User: How can a small protein grip a surface where exposed nonpolar side chains lie among charges of both signs? My target is an antibiotic biosynthesis monooxygenase from Acidimicrobiia, and I have a 93-residue minibinder to start from.

Target: MLIVAGSLVAEPGGREPFLNAVQPMVAATLEESGCHEYAFTPDPNDDNRVLLYELWDDQTALDGHFASAHMADWQETRKGLAVTSASIKKYIISSVEDLG

Starting binder: MSIKVEVKRYNEDVVIVRITIDGVEYRGAAFFEGDKVRFLIDQFSGEYVDEIEMEREGNKVKILREVLAKGKKPMPEEVIEKLKEALEEVLAQ

The two are predicted to dock like this:
Amino acid sequence: MLIVAGSLVAEPGGREPFLNAVQPMVAATLEESGCHEYAFTPDPNDDNRVLLYELWDDQTALDGHFASAHMADWQETRKGLAVTSASIKKYIISSVEDLG
Amino acid sequence: MSIKVEVKRYNEDVVIVRITIDGVEYRGAAFFEGDKVRFLIDQFSGEYVDEIEMEREGNKVKILREVLAKGKKPMPEEVIEKLKEALEEVLAQ
């Protein structure tokens, strides 16, 4: 199991355009067989910040995501969006326990 | 500077590429469309370019240009040479 999680910061006023522009890629990503979670979510505590959470079966699934047409399309669209910083990490998970 | 370049063929038209520079991962895919090759990097805040245009000639790869976006800088020469070598090794398989 792999988690990709973190945050990014848009320029003032840039968060809504970013969230709107990313939705086609999110929808396509959720159809990938090895993707369990994939979300860009506005941070309720910072009007410029977006939280990112992804859950993948393994690196092979994540590799398929990078190889996809919807990611290539997104990378072109993203060039027109103003992100000023990001802190995103990949977490390699050895075990999972259900907390409720 | 610590540099690691890893490549893995995904299919006939796509090679997965992972570049690590001083512990920071620059990851994406190189897409082959005939002799045109585009390496697209999935990185929001990295200091280096997020697209490199290349040309394939047989099992060889030639760097054409790095697509410079605002605030980005070219990849270090050592990274470019390692990327070229790694891609050519995969193409020879």

Advisor: It has to cover the nonpolar patches while giving nearby polar groups either water or a partner. In the starting model, the binder's strands lie across target helices bearing F66, A67 and A72, and a loop reaches the target strand around A86. The target's D63, E76, R78, K79 and K90 supply the charges. All structures and binding effects here come from computation alone, without measurement.

User: Call the best design at each point the parent. Were the binder to carry the loop mutation G46N, how would it fare?

Advisor: Likely on par with the parent, which stays. The glycine has no steady contact, whereas the asparagine hydrogen bonds to target R78 and the backbone of V83, also resting against that valine. Meanwhile, binder F44 gains target L52 but loses L8, F18 and R78, so the gains and losses may cancel.

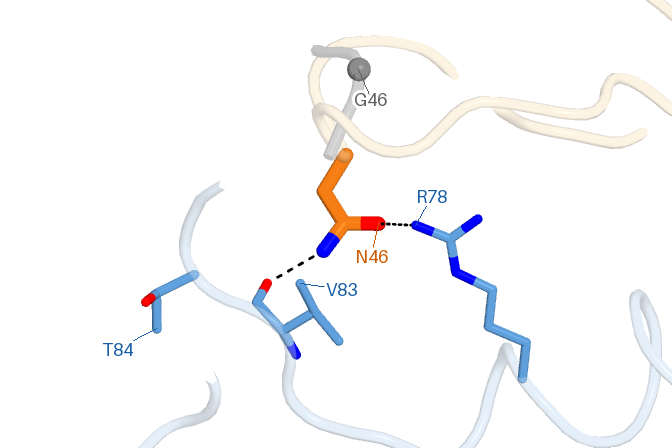
G46N near target R78, V83 and T84, with the old binder overlaid on the new pose, the old residue gray, the new one orange and target residues blue. The close-ups each come from a single predicted structure, whose polar contacts are dashed; the text goes by what most predictions agree on, which may be fewer bonds.

User: How would you describe the joint impact of V14T, I16K and F44L?

Advisor: Strongly negative, most likely, and no reliable bound arrangement emerges. In the parent, V14 and I16 on strand 2 touch target A67 and D63, respectively, while the loop's F44 nestles among target residues including L8, F18, V83 and I88. Lost nonpolar packing is a plausible cause, but no single mutation can be blamed.

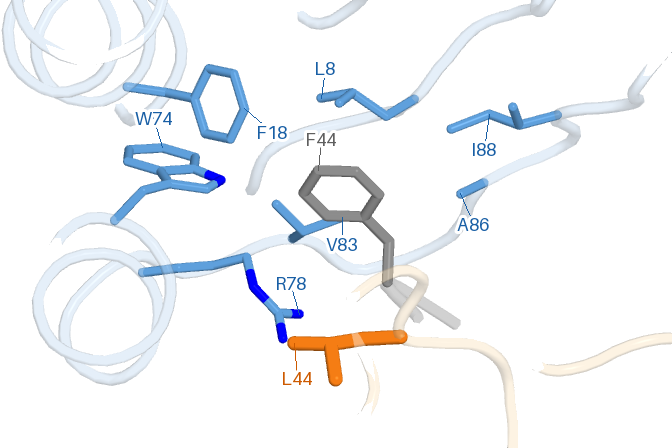
F44L overlaid on the parent's pose, among target residues including L8, F18, V83 and I88.

User: Evaluate E51I, on strand 5: better binder, worse or equivalent?

Advisor: A far worse binder, by prediction, with no dependable placement on the target. Binder E51 forms a salt bridge with target K79, despite lying near the acidic E76. Isoleucine cannot pair with lysine, which suggests that the attraction is worth more than relief from the repulsion.

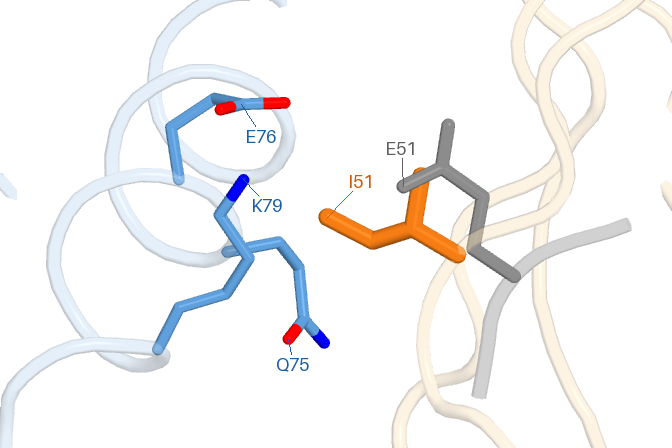
E51I beside target Q75, E76 and K79.

User: How would a variant with R27E, on strand 3, fare against the parent?

Advisor: Likely better. The arginine rests on target F66 but brings a positive charge close to K90. Glutamate keeps the F66 contact, forms a salt bridge with K90 and hydrogen bonds to target Q59. Turning repulsion into attraction probably explains the gain, and this variant becomes the parent.

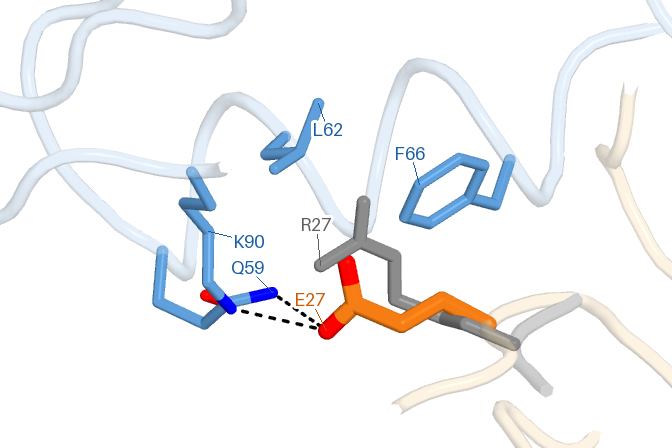
R27E among target Q59, L62, F66 and K90.

User: What impact does E27I have at that same position?

Advisor: Negative, most likely, so glutamate stays. Isoleucine still touches target F66 but gives up the bonds to Q59 and K90. Binder R18 now leans on Q59, apparently without making up the difference. Nonpolar contact alone seems insufficient here.

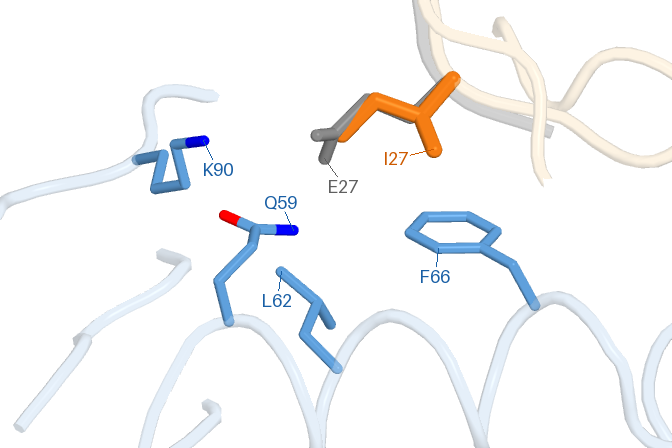
E27I with target Q59, L62, F66 and K90.

User: Does R18Y, on strand 2, make a better, worse or equivalent binder?

Advisor: A better one is predicted, and R18Y is carried forward. Binder R18 is another positive charge near target K90. Tyrosine removes it and hydrogen bonds to target D63. Either effect could help, and the gain comes even though binder E27 loses its salt bridge with K90.

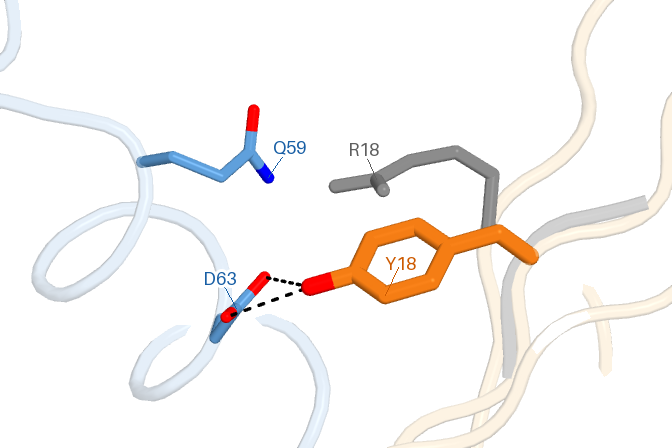
R18Y beside target Q59 and D63.

User: Were strand 2 to carry V14F, how would the binder compare?

Advisor: Likely far worse than the parent. Valine sits against target A67, whereas the phenylalanine variant finds no convincing way to dock. An alanine lets a helix come very close to its partner, so I infer that a large ring has too little room.

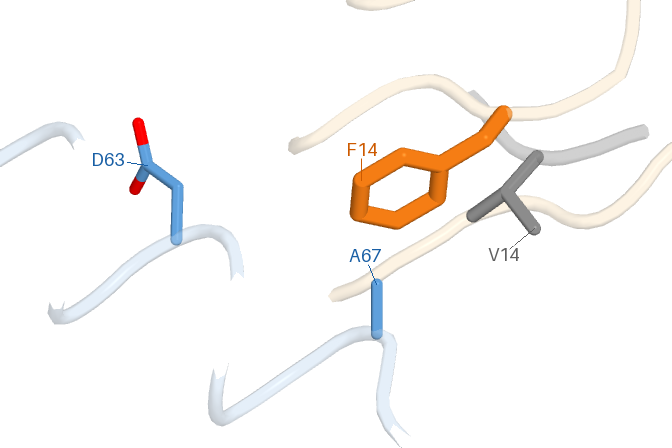
V14F next to target D63 and A67.

User: What is the impact of combining the loop mutations Q43Y, G46N and D50E?

Advisor: Positive, most likely, and all three enter the parent. Binder N46 adds a hydrogen bond to target R78 and contact with V83, while E50 preserves the aspartate's salt bridge to R78 with a longer side chain. Y43 loses the glutamine's backbone hydrogen bond to R78 and has no steady partner. The loop may now accommodate that arginine better, but the credit cannot be divided, and G46N alone made little difference in the starting design.

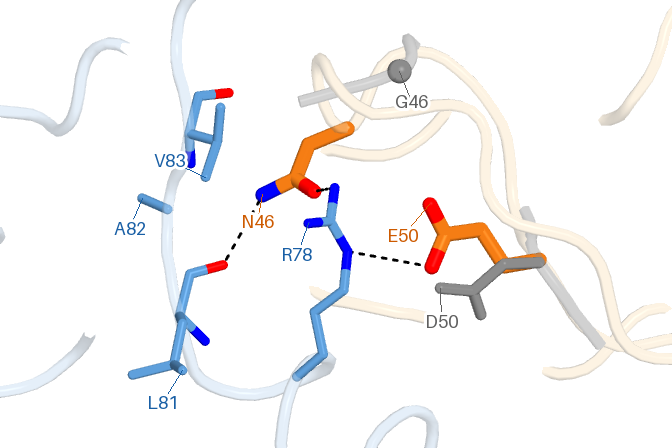
G46N and D50E near target R78, L81, A82 and V83, with the old binder overlaid on the new pose.

User: Evaluate Y18I: better, worse or equivalent?

Advisor: Predicted to be worse, so tyrosine stays. Isoleucine loses the hydrogen bond to target D63 and makes no lasting contact, while packing around binder residues 43 to 45 rearranges. Since both side chains are uncharged, tyrosine appears to offer more than the mere removal of arginine's charge.

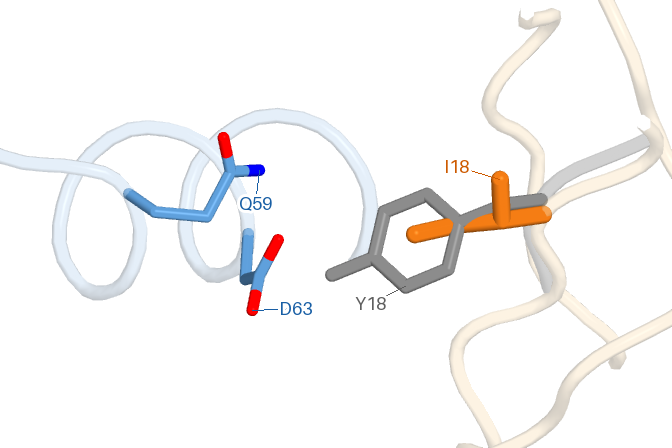
Y18I near target Q59 and D63.

User: How would the binder fare with L40F, N46D and E50T together?

Advisor: Likely worse than the parent. On strand 4, F40 keeps the leucine's contact with target Q75 but loses A72. D46 leaves target R78 and V83 for S85 and A86, bonding to the latter's backbone. T50 only grazes R78, and its salt bridge is gone. Withdrawing two partners from that arginine may be the cost, though this variant cannot separate the mutations.

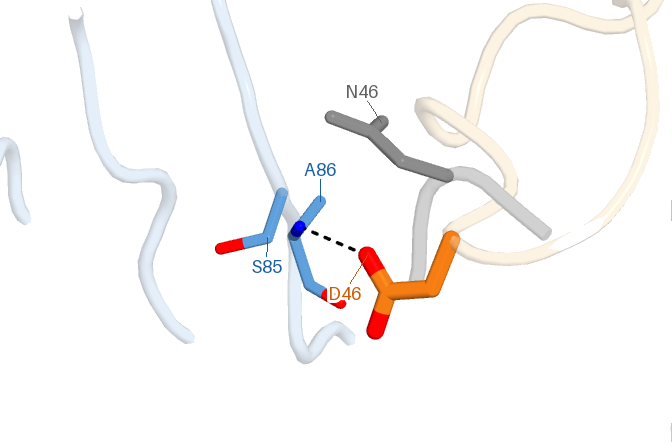
N46D beside target S85 and A86, with the old binder overlaid on the new pose.

User: How would you describe the effect of G28P, F31I and R38F?

Advisor: Very negative, most likely, and the binder shifts on the target. On strand 3, P28 loses the glycine's faint touch on target F66, and I31 merely brushes A72 where phenylalanine lay against A67. On strand 4, F38 forfeits the salt bridge to target E76. Proline also lacks the backbone NH used in strand pairing, so any of the three could contribute.

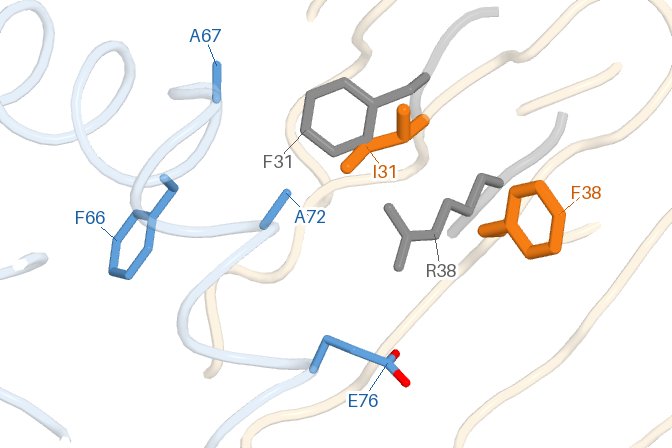
F31I and R38F with target F66, A67, A72 and E76.

User: Is a variant with I16H on strand 2 better, worse or equivalent?

Advisor: It is expected to bind far worse. Isoleucine covers target D63 and A67. Histidine contacts D63 and F66 and hydrogen bonds to the D63 backbone, but leaves A67. The binder moves, with its E25 losing a salt bridge to target K90 and its E27 trading Q59 for K90. A new hydrogen bond apparently cannot replace the fit of a branched nonpolar side chain.

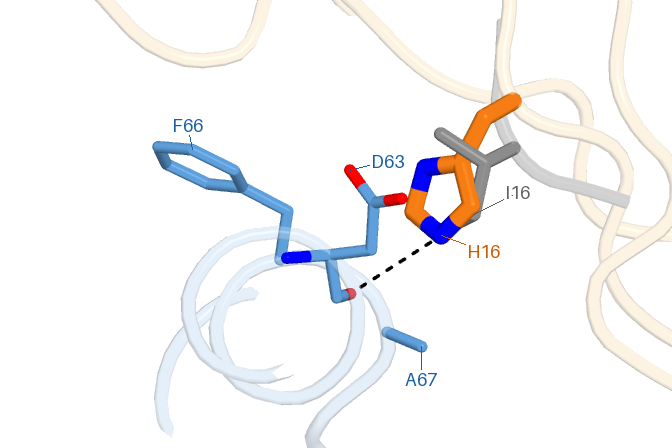
I16H against target D63, F66 and A67.

User: Were strand 1 to carry Y10H, how would that compare?

Advisor: Likely on par, so the parent keeps tyrosine. That ring spans target D63, G64 and A67, while the smaller histidine retains only A67. Elsewhere, binder A69 meets target K79, and binder K70 forms a backbone hydrogen bond with the same lysine, perhaps offsetting the loss.

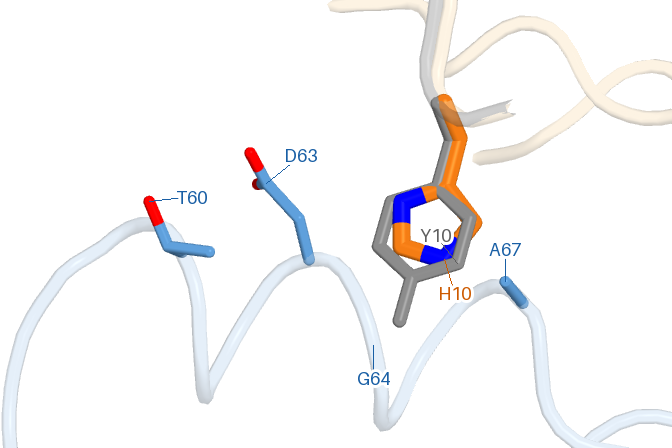
Y10H beside target T60, D63, G64 and A67.

User: What impact does I41R, on strand 4, have on binding?

Advisor: Severely negative, most likely, with no trustworthy bound structure. The isoleucine makes only glancing contact with target Q75, so its contacts do not explain the result. A long, charged side chain might disturb the binder's own packing, but that is conjecture.

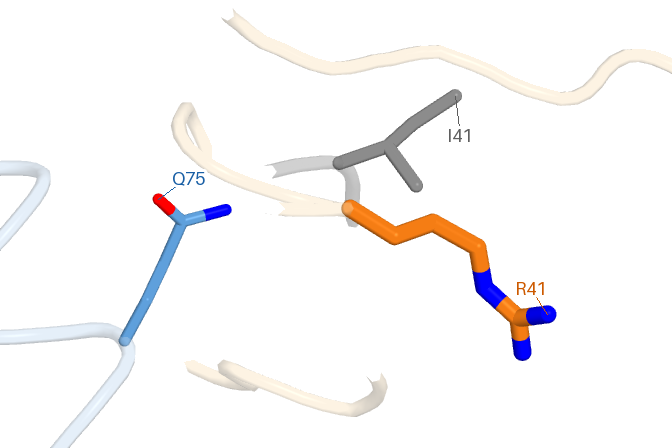
I41R near target Q75, with the variant overlaid on the parent's pose.

User: Evaluate E27D: better, worse or equivalent?

Advisor: About equivalent in the predictions, and the parent is unchanged. The shorter aspartate still touches target F66. It loses the hydrogen bond to Q59, but also the close approach to the like-charged D63. Those changes may balance, or negative charge in the neighborhood of target K90 may matter more than that particular bond.

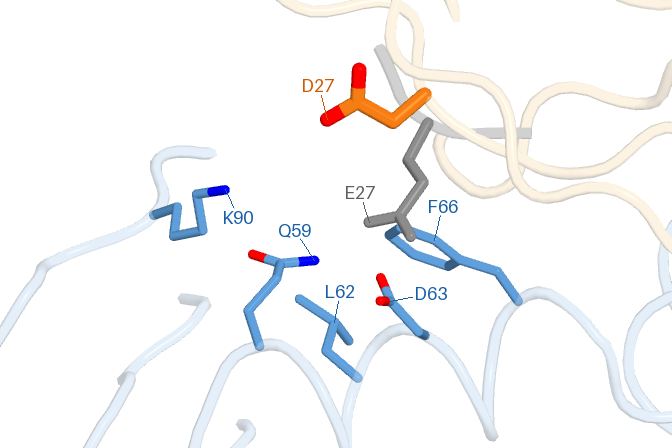
E27D among target Q59, L62, D63, F66 and K90.

User: How would a variant carrying I16N, E27H and L40N fare?

Advisor: Likely much worse than the parent. Binder N16 bonds to the backbone of target D63 but loses A67, H27 keeps F66 but loses Q59, and N40 keeps Q75 but loses A72. Salt bridges from binder E25 to target K90 and binder R38 to target E76 also disappear. Making two nonpolar contacts polar while removing an acid plausibly hurts, though each mutation's share is unknown.

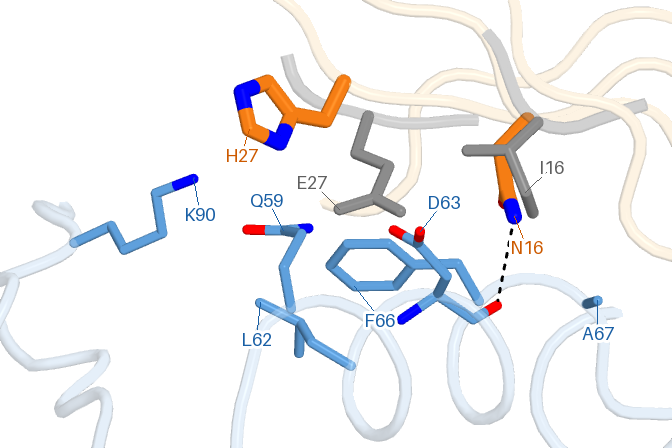
E27H and I16N with target Q59, L62, D63, F66, A67 and K90.

User: How would you describe the impact of E50T by itself?

Advisor: Negative, most likely. The loop glutamate pairs with target R78, whereas the short, neutral threonine has no stable contact. This points to the value of that salt bridge, and suggests that E50T could account for at least part of the earlier loss alongside L40F and N46D.

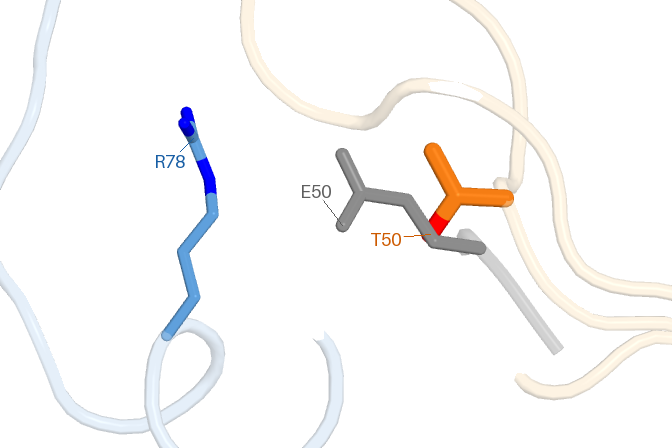
E50T beside target R78.

User: Does E27F give a better, worse or equivalent binder?

Advisor: A worse one, as modelled. Phenylalanine keeps contact with target F66 and removes the charge near D63, but loses the bond to Q59. Aspartate loses that bond too at no clear cost, while isoleucine and phenylalanine both fall behind, so negative charge looks like the useful feature.

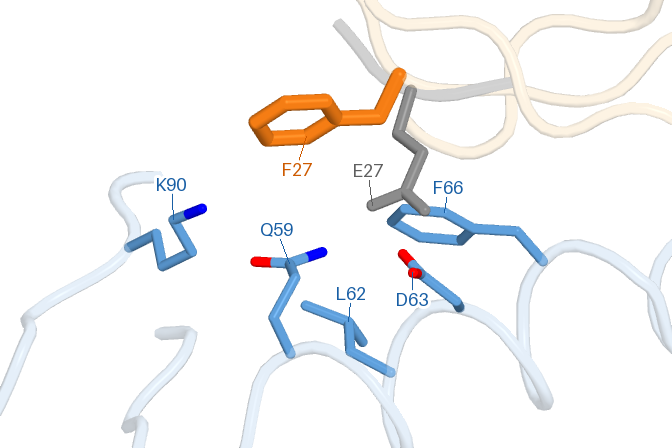
E27F among target Q59, L62, D63, F66 and K90.

User: Which design is best overall?

Advisor: The one carrying R18Y, R27E, Q43Y, G46N and D50E. It is predicted to bind far better than the starting design, and its interface is modelled with confidence.

Final binder: MSIKVEVKRYNEDVVIVYITIDGVEYEGAAFFEGDKVRFLIDYFSNEYVEEIEMEREGNKVKILREVLAKGKKPMPEEVIEKLKEALEEVLAQ

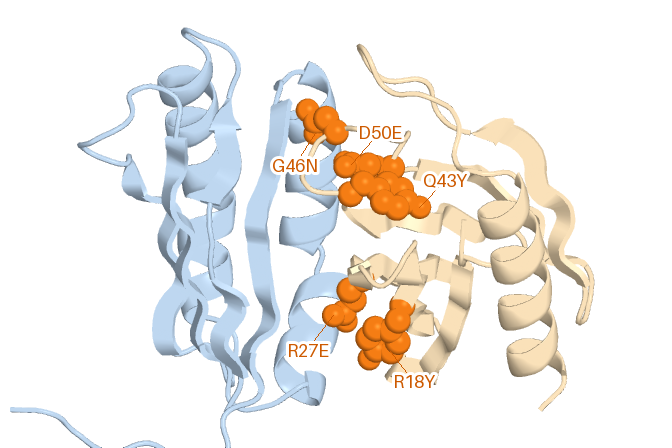
The whole final complex, with the target pale blue, the binder pale orange and side chains that differ from the start as orange spheres.

User: What does this target want from a binder?

Advisor: The predictions favor a close-fitting nonpolar center bordered by matching charges. Binder V14, I16 and F31 gather on target A67, and L40 covers A72 and Q75. Modest, branched side chains appear best at 14 and 16, while position 10 accepts tyrosine or histidine. Binder F44 reaches target I88, although it, F31 and L40 are changed only in combinations, so their individual importance is uncertain.

Around that center, the predictions favor tyrosine at binder position 18 to bond with target D63, and either acid at 27, near target Q59 and K90. They also favor acids at 50 and 51 to meet target R78 and K79. Binder N46 gives R78 another partner, and binder E25 and R38 pair with target K90 and E76, though none has a benefit shown in isolation.

They weigh against arginine near target K90, nonpolar replacements for the binder's acids at 27 and 51, and threonine at 50. They also argue for avoiding a bulky ring at 14, histidine at 16 and arginine at 41, each of which alone brings a large loss in predicted binding.